# Side-chain choices for a minibinder against a YdhG-like domain

The binder covers a stretch of β-sheet and its bordering loops on a YdhG-like domain-containing protein from an unclassified Chloroflexota bacterium. This surface mixes aromatic side chains with polar and charged ones.

Target sequence: MATRKAVAKKTAVKKTAAKKTTVRKSAPSASGKGASGGASIAAYFAQQPAEKRALLEKLRSLVAQGIPDAQASIKWGVPTYQRNGRNVCALASFKDNVAINFFAPPSVLVDPGKKLEGGGTTSRMLKVRSAQDIDGANIIRWLKAAAAANS

Starting binder: SDEEEVFMLFMIQLEALDEGDRNGFKAIIRDSKKLIKKLEKKGDDESKWLTRKVKKILREAQKGLREVEAQ

Backbone model:
Amino acid sequence: MATRKAVAKKTAVKKTAAKKTTVRKSAPSASGKGASGGASIAAYFAQQPAEKRALLEKLRSLVAQGIPDAQASIKWGVPTYQRNGRNVCALASFKDNVAINFFAPPSVLVDPGKKLEGGGTTSRMLKVRSAQDIDGANIIRWLKAAAAANS
Amino acid sequence: SDEEEVFMLFMIQLEALDEGDRNGFKAIIRDSKKLIKKLEKKGDDESKWLTRKVKKILREAQKGLREVEAQ
């Protein structure tokens, strides 16, 4: 049957290792499995290009303000924050922007400015291209709403 | 963008995996197949790379559905 279970043991021959210890350019990775908390998240941030890292660090600080008791881990390659065992938000990095996804029904994410994107019923995403896209009060409100919807 | 669509599929899959949500896995499988067709029509390098990620999402959702149905 499935005869070749290519055990993808990594083979990372990315010869581009030289000096580009700061390489990774983007794209969320989806490989994971229970992350080891802080060290894995620190590595995620460290590999981001400087502009995106600054935006993500600001978002991370807002997450700490909105859900200070959240637990964080890497799920499918991105920092994901949980409360009471349920996801509340996740951070992501894309080619031209970063983002925060809120795990909540759209009905609890009051968004008169129409800043949130997505078409499903279980989450919405805020795209962040620059510091001007970071409205801390809105983000903290959405985090609290998502956390409350999880209770 | 297509990258953001792939990310949103991941977010739905995270919820389905955490809850063992049979209908969530079915939706992910359906939407992944549609997105793969869209990306393959484009054919540029970004779309090829995203197709690989969506195929991984699809395989994981198929595995999750099988596990839920085997219970």

All structures and binding outcomes here are computational predictions, not experimental measurements. Swaps are always in the binder, and each candidate is compared with the baseline, meaning the best design up to that point.

## Helix 1 against the sheet

The first candidate combines E3I, F7M, E15S and E60W. Binder E3 rests on target F94, F7 lies across target A92, F94, N101 and M125, E15 meets target N87 and F103, and E60 grazes target W76. The calculation strongly disfavors the set. It yields no reliable binding geometry; losing the broad ring of F7 could matter, but no swap is isolated.

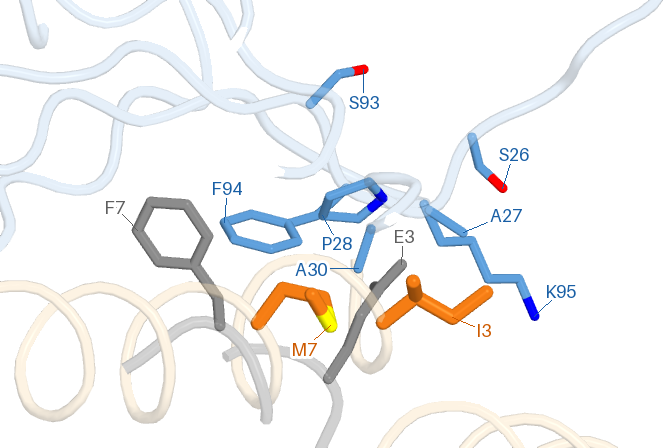
F7M and E3I, overlaid on the earlier pose near target F94 and K95, with old side chains gray, new ones orange and target residues blue. Dashes in these pictures mark polar contacts in a single prediction; the discussion ignores those that don't recur across predictions.

Next come M8R and K53E. Binder M8 sits against target S123 and M125, while K53, in helix 3, has no consistent target partner. The pair is computed to be unfavorable, and the binder's placement becomes uncertain. Arginine may be a poor match for a site beside methionine.

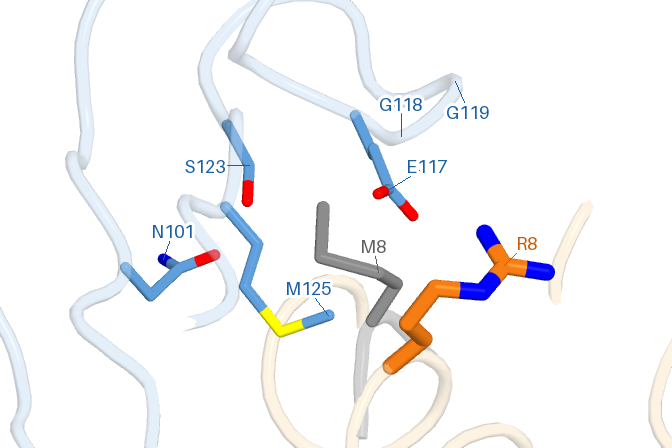
M8R near target E117, S123 and M125.

E15L, on its own, replaces a glutamate that hydrogen-bonds to target N87 and leans on target F103. It is predicted to be severely damaging. No dependable pose emerges, but leucine's side chain cannot hydrogen-bond, which suggests that this position needs a polar tip as well as packing.

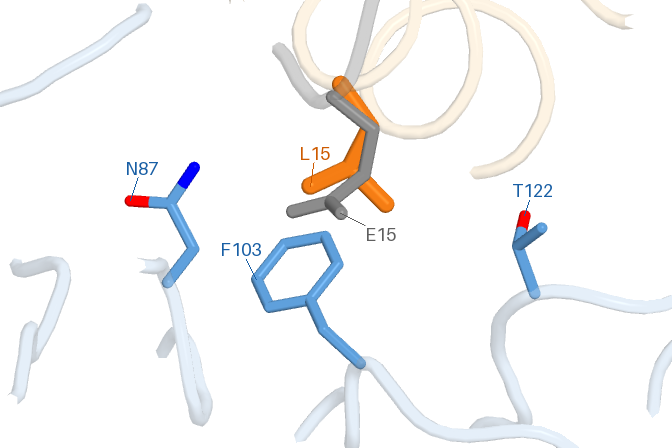
E15L beside target N87, F103 and T122.

E5S and W49K alter residues in helices 1 and 3, neither in steady contact with the target. This candidate is heavily disfavored by the calculation and cannot be placed reliably. The contacts do not explain why.

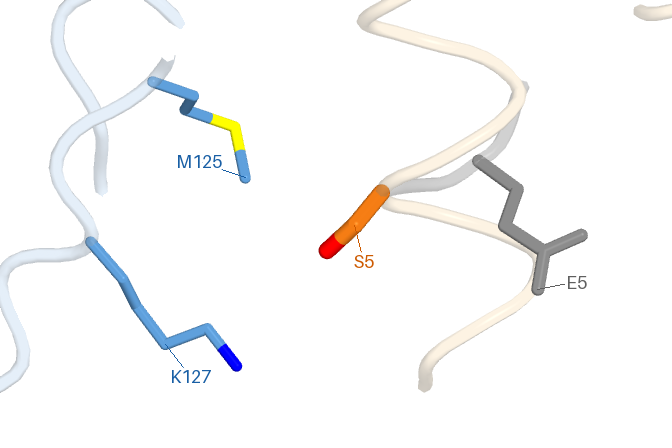
E5S, overlaid on the earlier pose, with target M125 and K127.

F10L exchanges the ring that lies against target W76 for a smaller aliphatic group. The swap is computed to be unfavorable. Leucine still reaches that tryptophan, but the binder sits differently, so in this background the ring may help set its orientation.

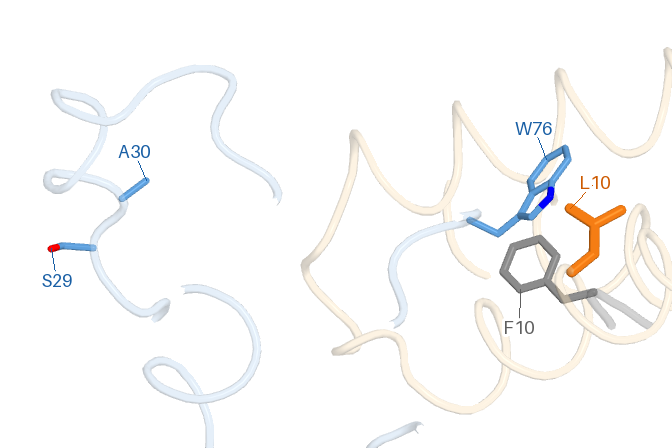
F10L with target S29, A30 and W76.

Another candidate pairs E3S with M8R, changing the residues that touch target F94 and target S123 and M125, respectively. The prediction is that this is damaging, and no clear pose results. Both candidates containing R8 lose ground, which casts suspicion on the arginine, although it never appears alone.

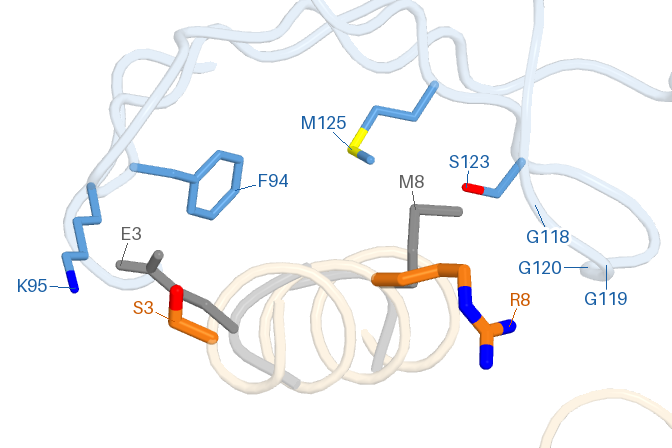
M8R and E3S near target F94, S123 and M125.

## Polar contacts and the helix 3 flank

E3K and E15K reverse two charges, one beside target F94 and the other beside target N87 and F103. Together they are predicted to be tolerated, with essentially no change, so the starting design remains the baseline.

In a shifted pose, K3 has no steady contact, while K15 lies against target W76, N87 and F103 and hydrogen-bonds to target N150. Binder M8, I12 and E19 pick up contacts as F7 and F10 shed some, and these changes may roughly cancel.

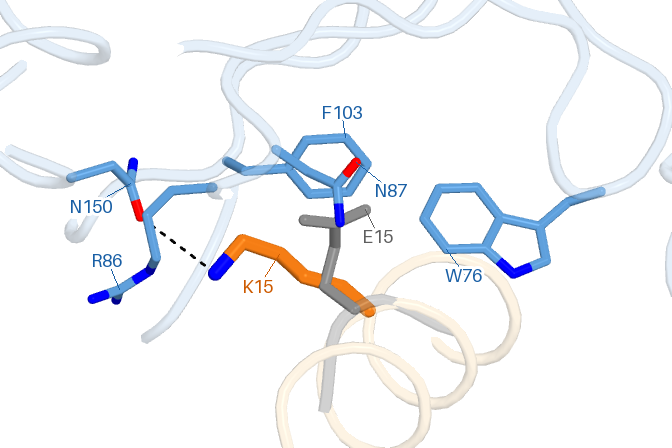
E15K, with the old binder overlaid on the new pose, among target W76, N87, F103 and N150.

W49L and E60D both fall in helix 3, where W49 has no regular target contact and E60 only brushes target W76. The calculation favors the pair, and both swaps enter the baseline. Neither new residue steadily touches the target, so direct contacts offer no explanation; an effect on the binder's own fold is possible.

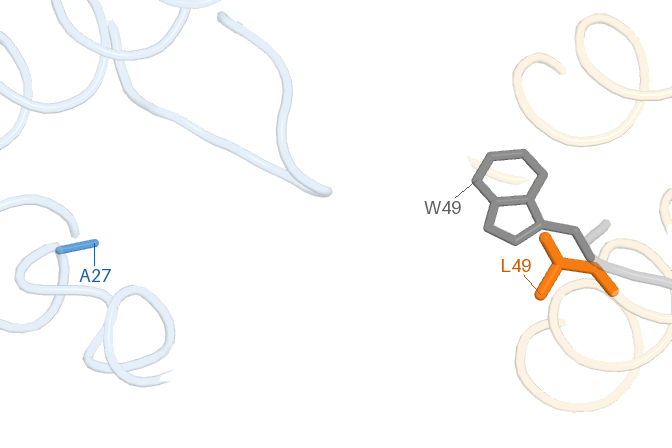
W49L with target A27.

On this baseline, E15Q turns the acid next to target N87 and F103 into an amide. It is computed to be highly unfavorable, leaving no trustworthy pose. Glutamine has almost the same shape, so the altered charge or hydrogen-bonding pattern presumably matters in this particular background.

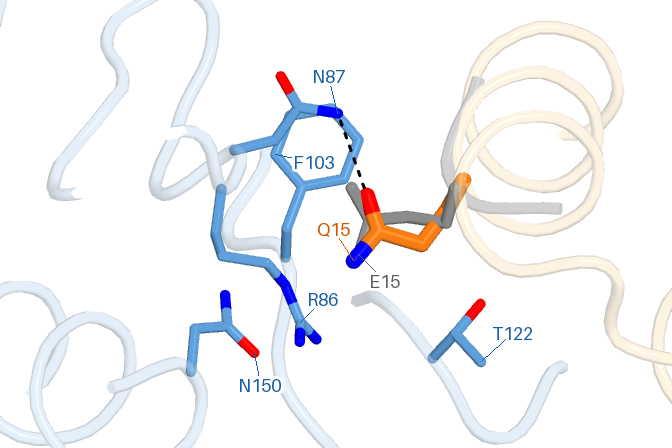
E15Q among target R86, N87, F103 and N150.

E4D and F7Y act on the sheet-facing side of helix 1. Binder E4 forms a salt bridge with target K127, hydrogen-bonds to target N97 and touches target F94 and M125, while F7 covers target V78, A92, F94, N101 and M125. The pair is predicted to be very damaging. The geometry is unresolved, but a shorter acid could fall short of its partners, and a tyrosine hydroxyl could be costly to bury.

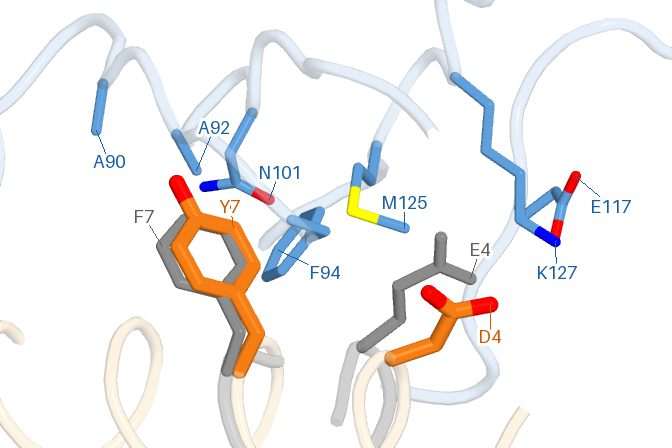
E4D and F7Y, overlaid on the earlier pose, with target A92, F94, N101, M125 and K127.

With E3V and D18E, the changes bracket the binding face. Binder E3 touches target F94 and hydrogen-bonds to the backbone of target K95, and D18 hydrogen-bonds to target N87. The calculation disfavors this candidate by a wide margin and finds no convincing placement. Valine gives up a polar group and glutamate extends one farther out, so either could break a hydrogen bond.

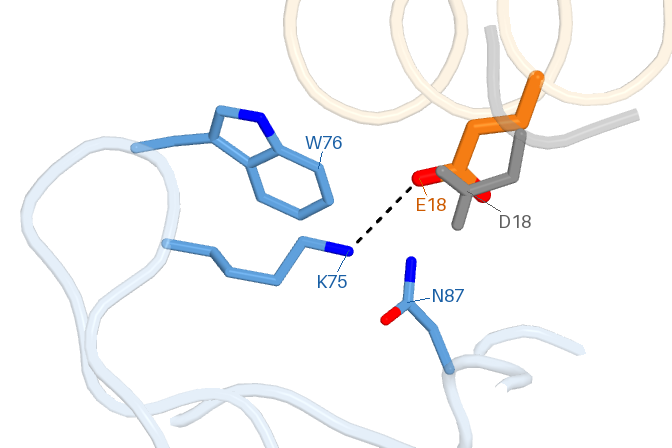
D18E near target K75, W76 and N87.

## The glycine-rich loop and neighboring strands

M8I, I12D, E15Q and E46D arrive together. Binder M8 contacts target M125, I12 skims target T122 and S123, E15 engages target N87 and F103, and E46 has no steady partner. The combination is computed to be unfavorable. I8 and Q15 keep the old partners, D46 stays unengaged, and D12 adds hydrogen bonds to target T122 and S123, so the contacts leave the loss unexplained.

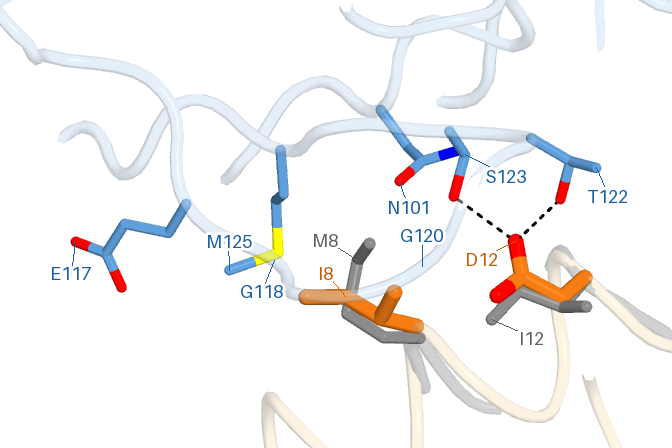
M8I and I12D beside target T122, S123 and M125.

I12E alone replaces the isoleucine that makes only glancing contact with target T122 and S123. It is predicted to be highly advantageous and joins the baseline.

The binder shifts, and E12 settles against target G120 and T122. It hydrogen-bonds to the backbone of target T121, T122 and S123, and to the side chains of the latter two. A loop offering backbone NH groups and hydroxyls suits a carboxylate, and glutamate probably has the reach to use both.

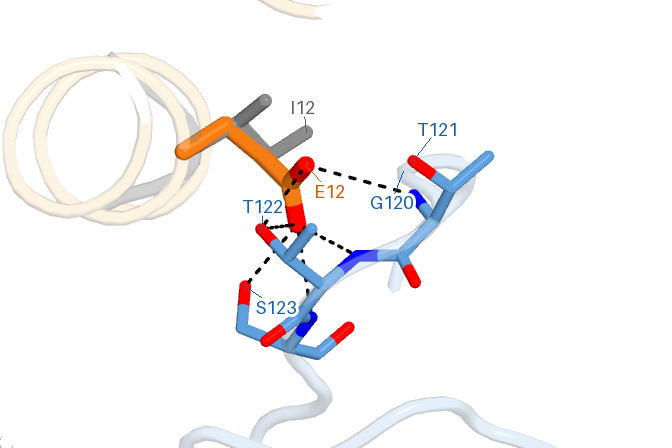
I12E at target G120, T121, T122 and S123.

E4D and E15V shorten two side chains. Binder E4 contacts target F94, N97, M125 and K127, and E15 contacts target N87, F103 and T122. This candidate is sharply disfavored by the calculation. As the pose shifts, D4 keeps the salt bridge to target K127 but loses target N97 and M125, and V15 retains only target T122. The lost hydrogen bonds and packing at either site could account for the drop.

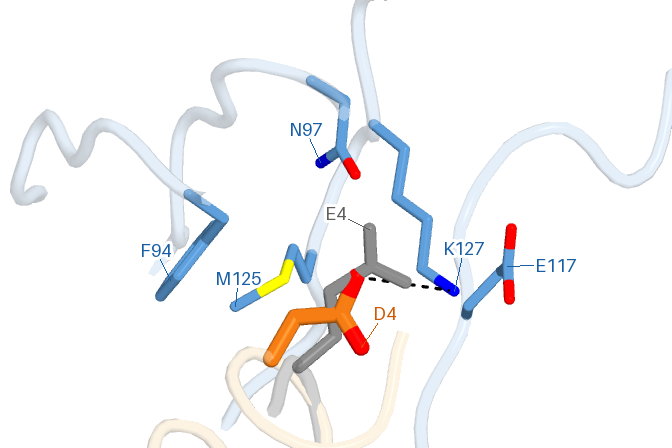
E4D with target F94, N97, M125 and K127.

## Target W76 and the interface rim

F10L and E15Q are now combined, with F10 starting against target W76 and E15 against target N87, F103 and T122. The pair is computed to be favorable and is carried forward.

The pose shifts, yet both new residues keep the same partners, including the hydrogen bond to target N87. Each swap is disfavored alone on an earlier baseline. Perhaps the hold of binder E12 on the loop changes what these sites accept, or perhaps the two swaps complement each other.

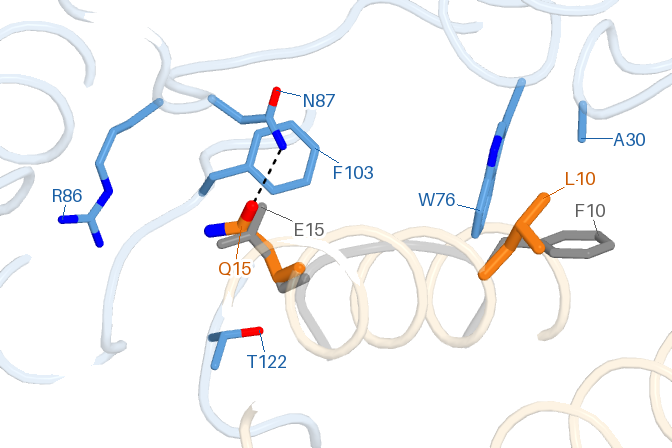
E15Q and F10L with target W76, N87, F103 and T122.

The next set is Q13L, E19Q, K56R and D60E. Binder Q13 touches target W76 and E19 forms a salt bridge with target R86, whereas K56 and D60 have no steady target contact. The calculation favors the set, which becomes the baseline.

Binder L13, R56 and E60 all lie against target W76, though L14 and L17 lose touch with it. Q19 merely grazes target N150, and the salt bridges to target R86 and K75 disappear. New hydrogen bonds link the binder's L14 backbone to target N87, D18 to that residue's backbone, and Q15 to target N150. Surrounding the tryptophan with leucine and long charged side chains plausibly helps, but no single swap can be credited.

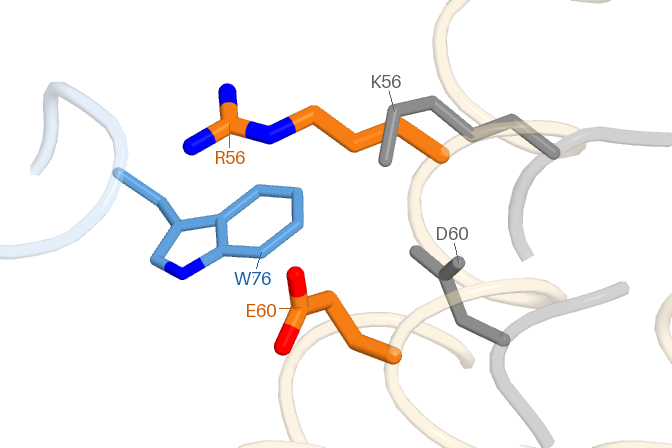
K56R and D60E around target W76.

E3F, M8N, E12Q and D18H run along helix 1. The old residues contact, in order, target F94 and K95, target M125, the target's glycine-rich loop, and target N87. The result is predicted to be seriously damaging.

F3 hardly reaches target F94, N8 moves to target G118 and G119, and H18 turns to target G85 and R86. Q12 only skims the loop, with none of glutamate's hydrogen bonds. That loss is a likely contributor, although the other swaps cloud the comparison.

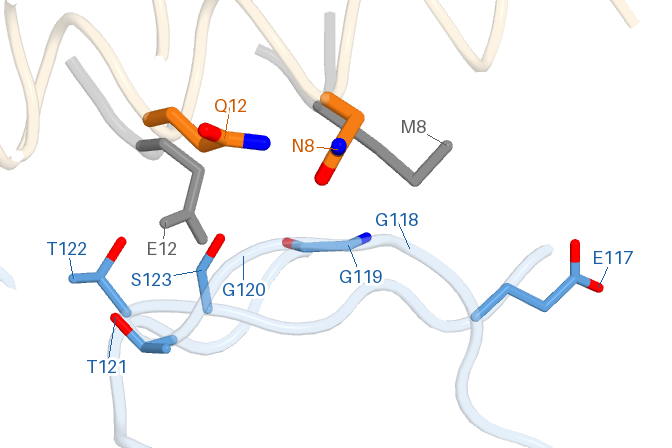
E12Q and M8N along target G118, G119, G120, T122 and S123.

E3W and I57R replace the glutamate at target F94 and K95 and an isoleucine resting on target W76. The calculation disfavors them. W3 loses the backbone hydrogen bond and scarcely meets target F94. R57 contacts target W76 while binder R56 no longer does, which hints at crowding between adjacent arginines.

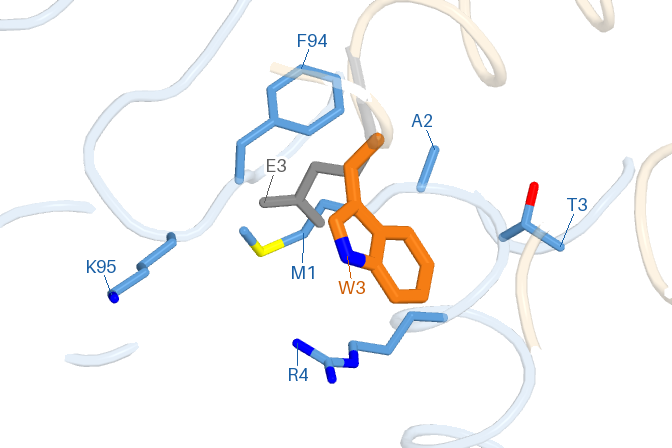
E3W near target F94 and K95.

E5S and R56K change a residue with no steady target partner and one lying against target W76. They are predicted to be tolerated, with no appreciable difference, and the baseline stays. S5 remains unengaged and K56 keeps the tryptophan contact, suggesting that either long basic side chain can serve.

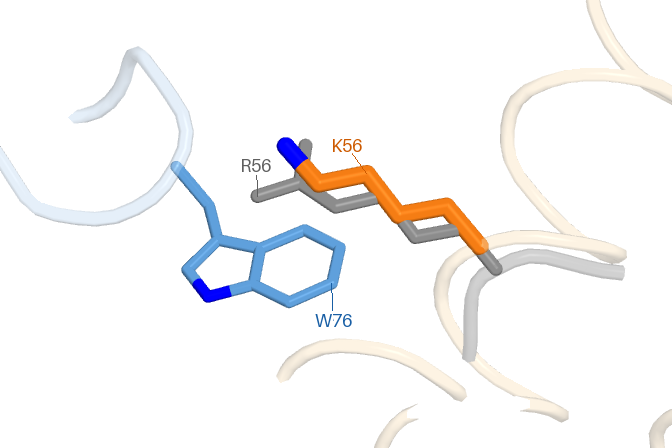
R56K beside target W76.

## The interface as a whole

The best design carries F10L, I12E, Q13L, E15Q, E19Q, W49L and K56R, with position 60 back at glutamate. The calculation strongly favors it over the start, and its interface is modelled with confidence.

Its sequence: SDEEEVFMLLMELLQALDQGDRNGFKAIIRDSKKLIKKLEKKGDDESKLLTRKVKRILREAQKGLREVEAQ

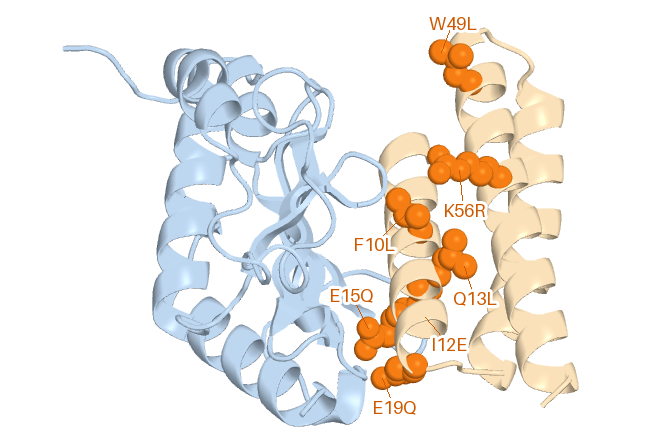
The final complex, with the target pale blue, the binder pale orange and side chains that differ from the start as orange spheres.

The predictions favor a helix with a hydrophobic center: binder F7, M8, M11 and L14 over the sheet around target F94, F103 and M125. Beside it, binder L10 and L13 join R56, I57 and E60 from helix 3 to surround target W76.

Around that center, they favor polar side chains of the appropriate reach. Glutamate at binder position 12, bonded into the target's loop, is the clearest case. Binder E4 pairs with target N97 and K127, E3 with the backbone of target K95, and D18 with target N87. Binder position 15 does best with a long hydrogen-bonding side chain, with the choice of glutamate or glutamine depending on the background.

The calculations argue against a hydrophobic residue at binder position 15. On the weaker evidence of combined swaps, they also discourage shortening E4, replacing F7 or M8, neutralizing E12, and putting hydrophobic groups at position 3.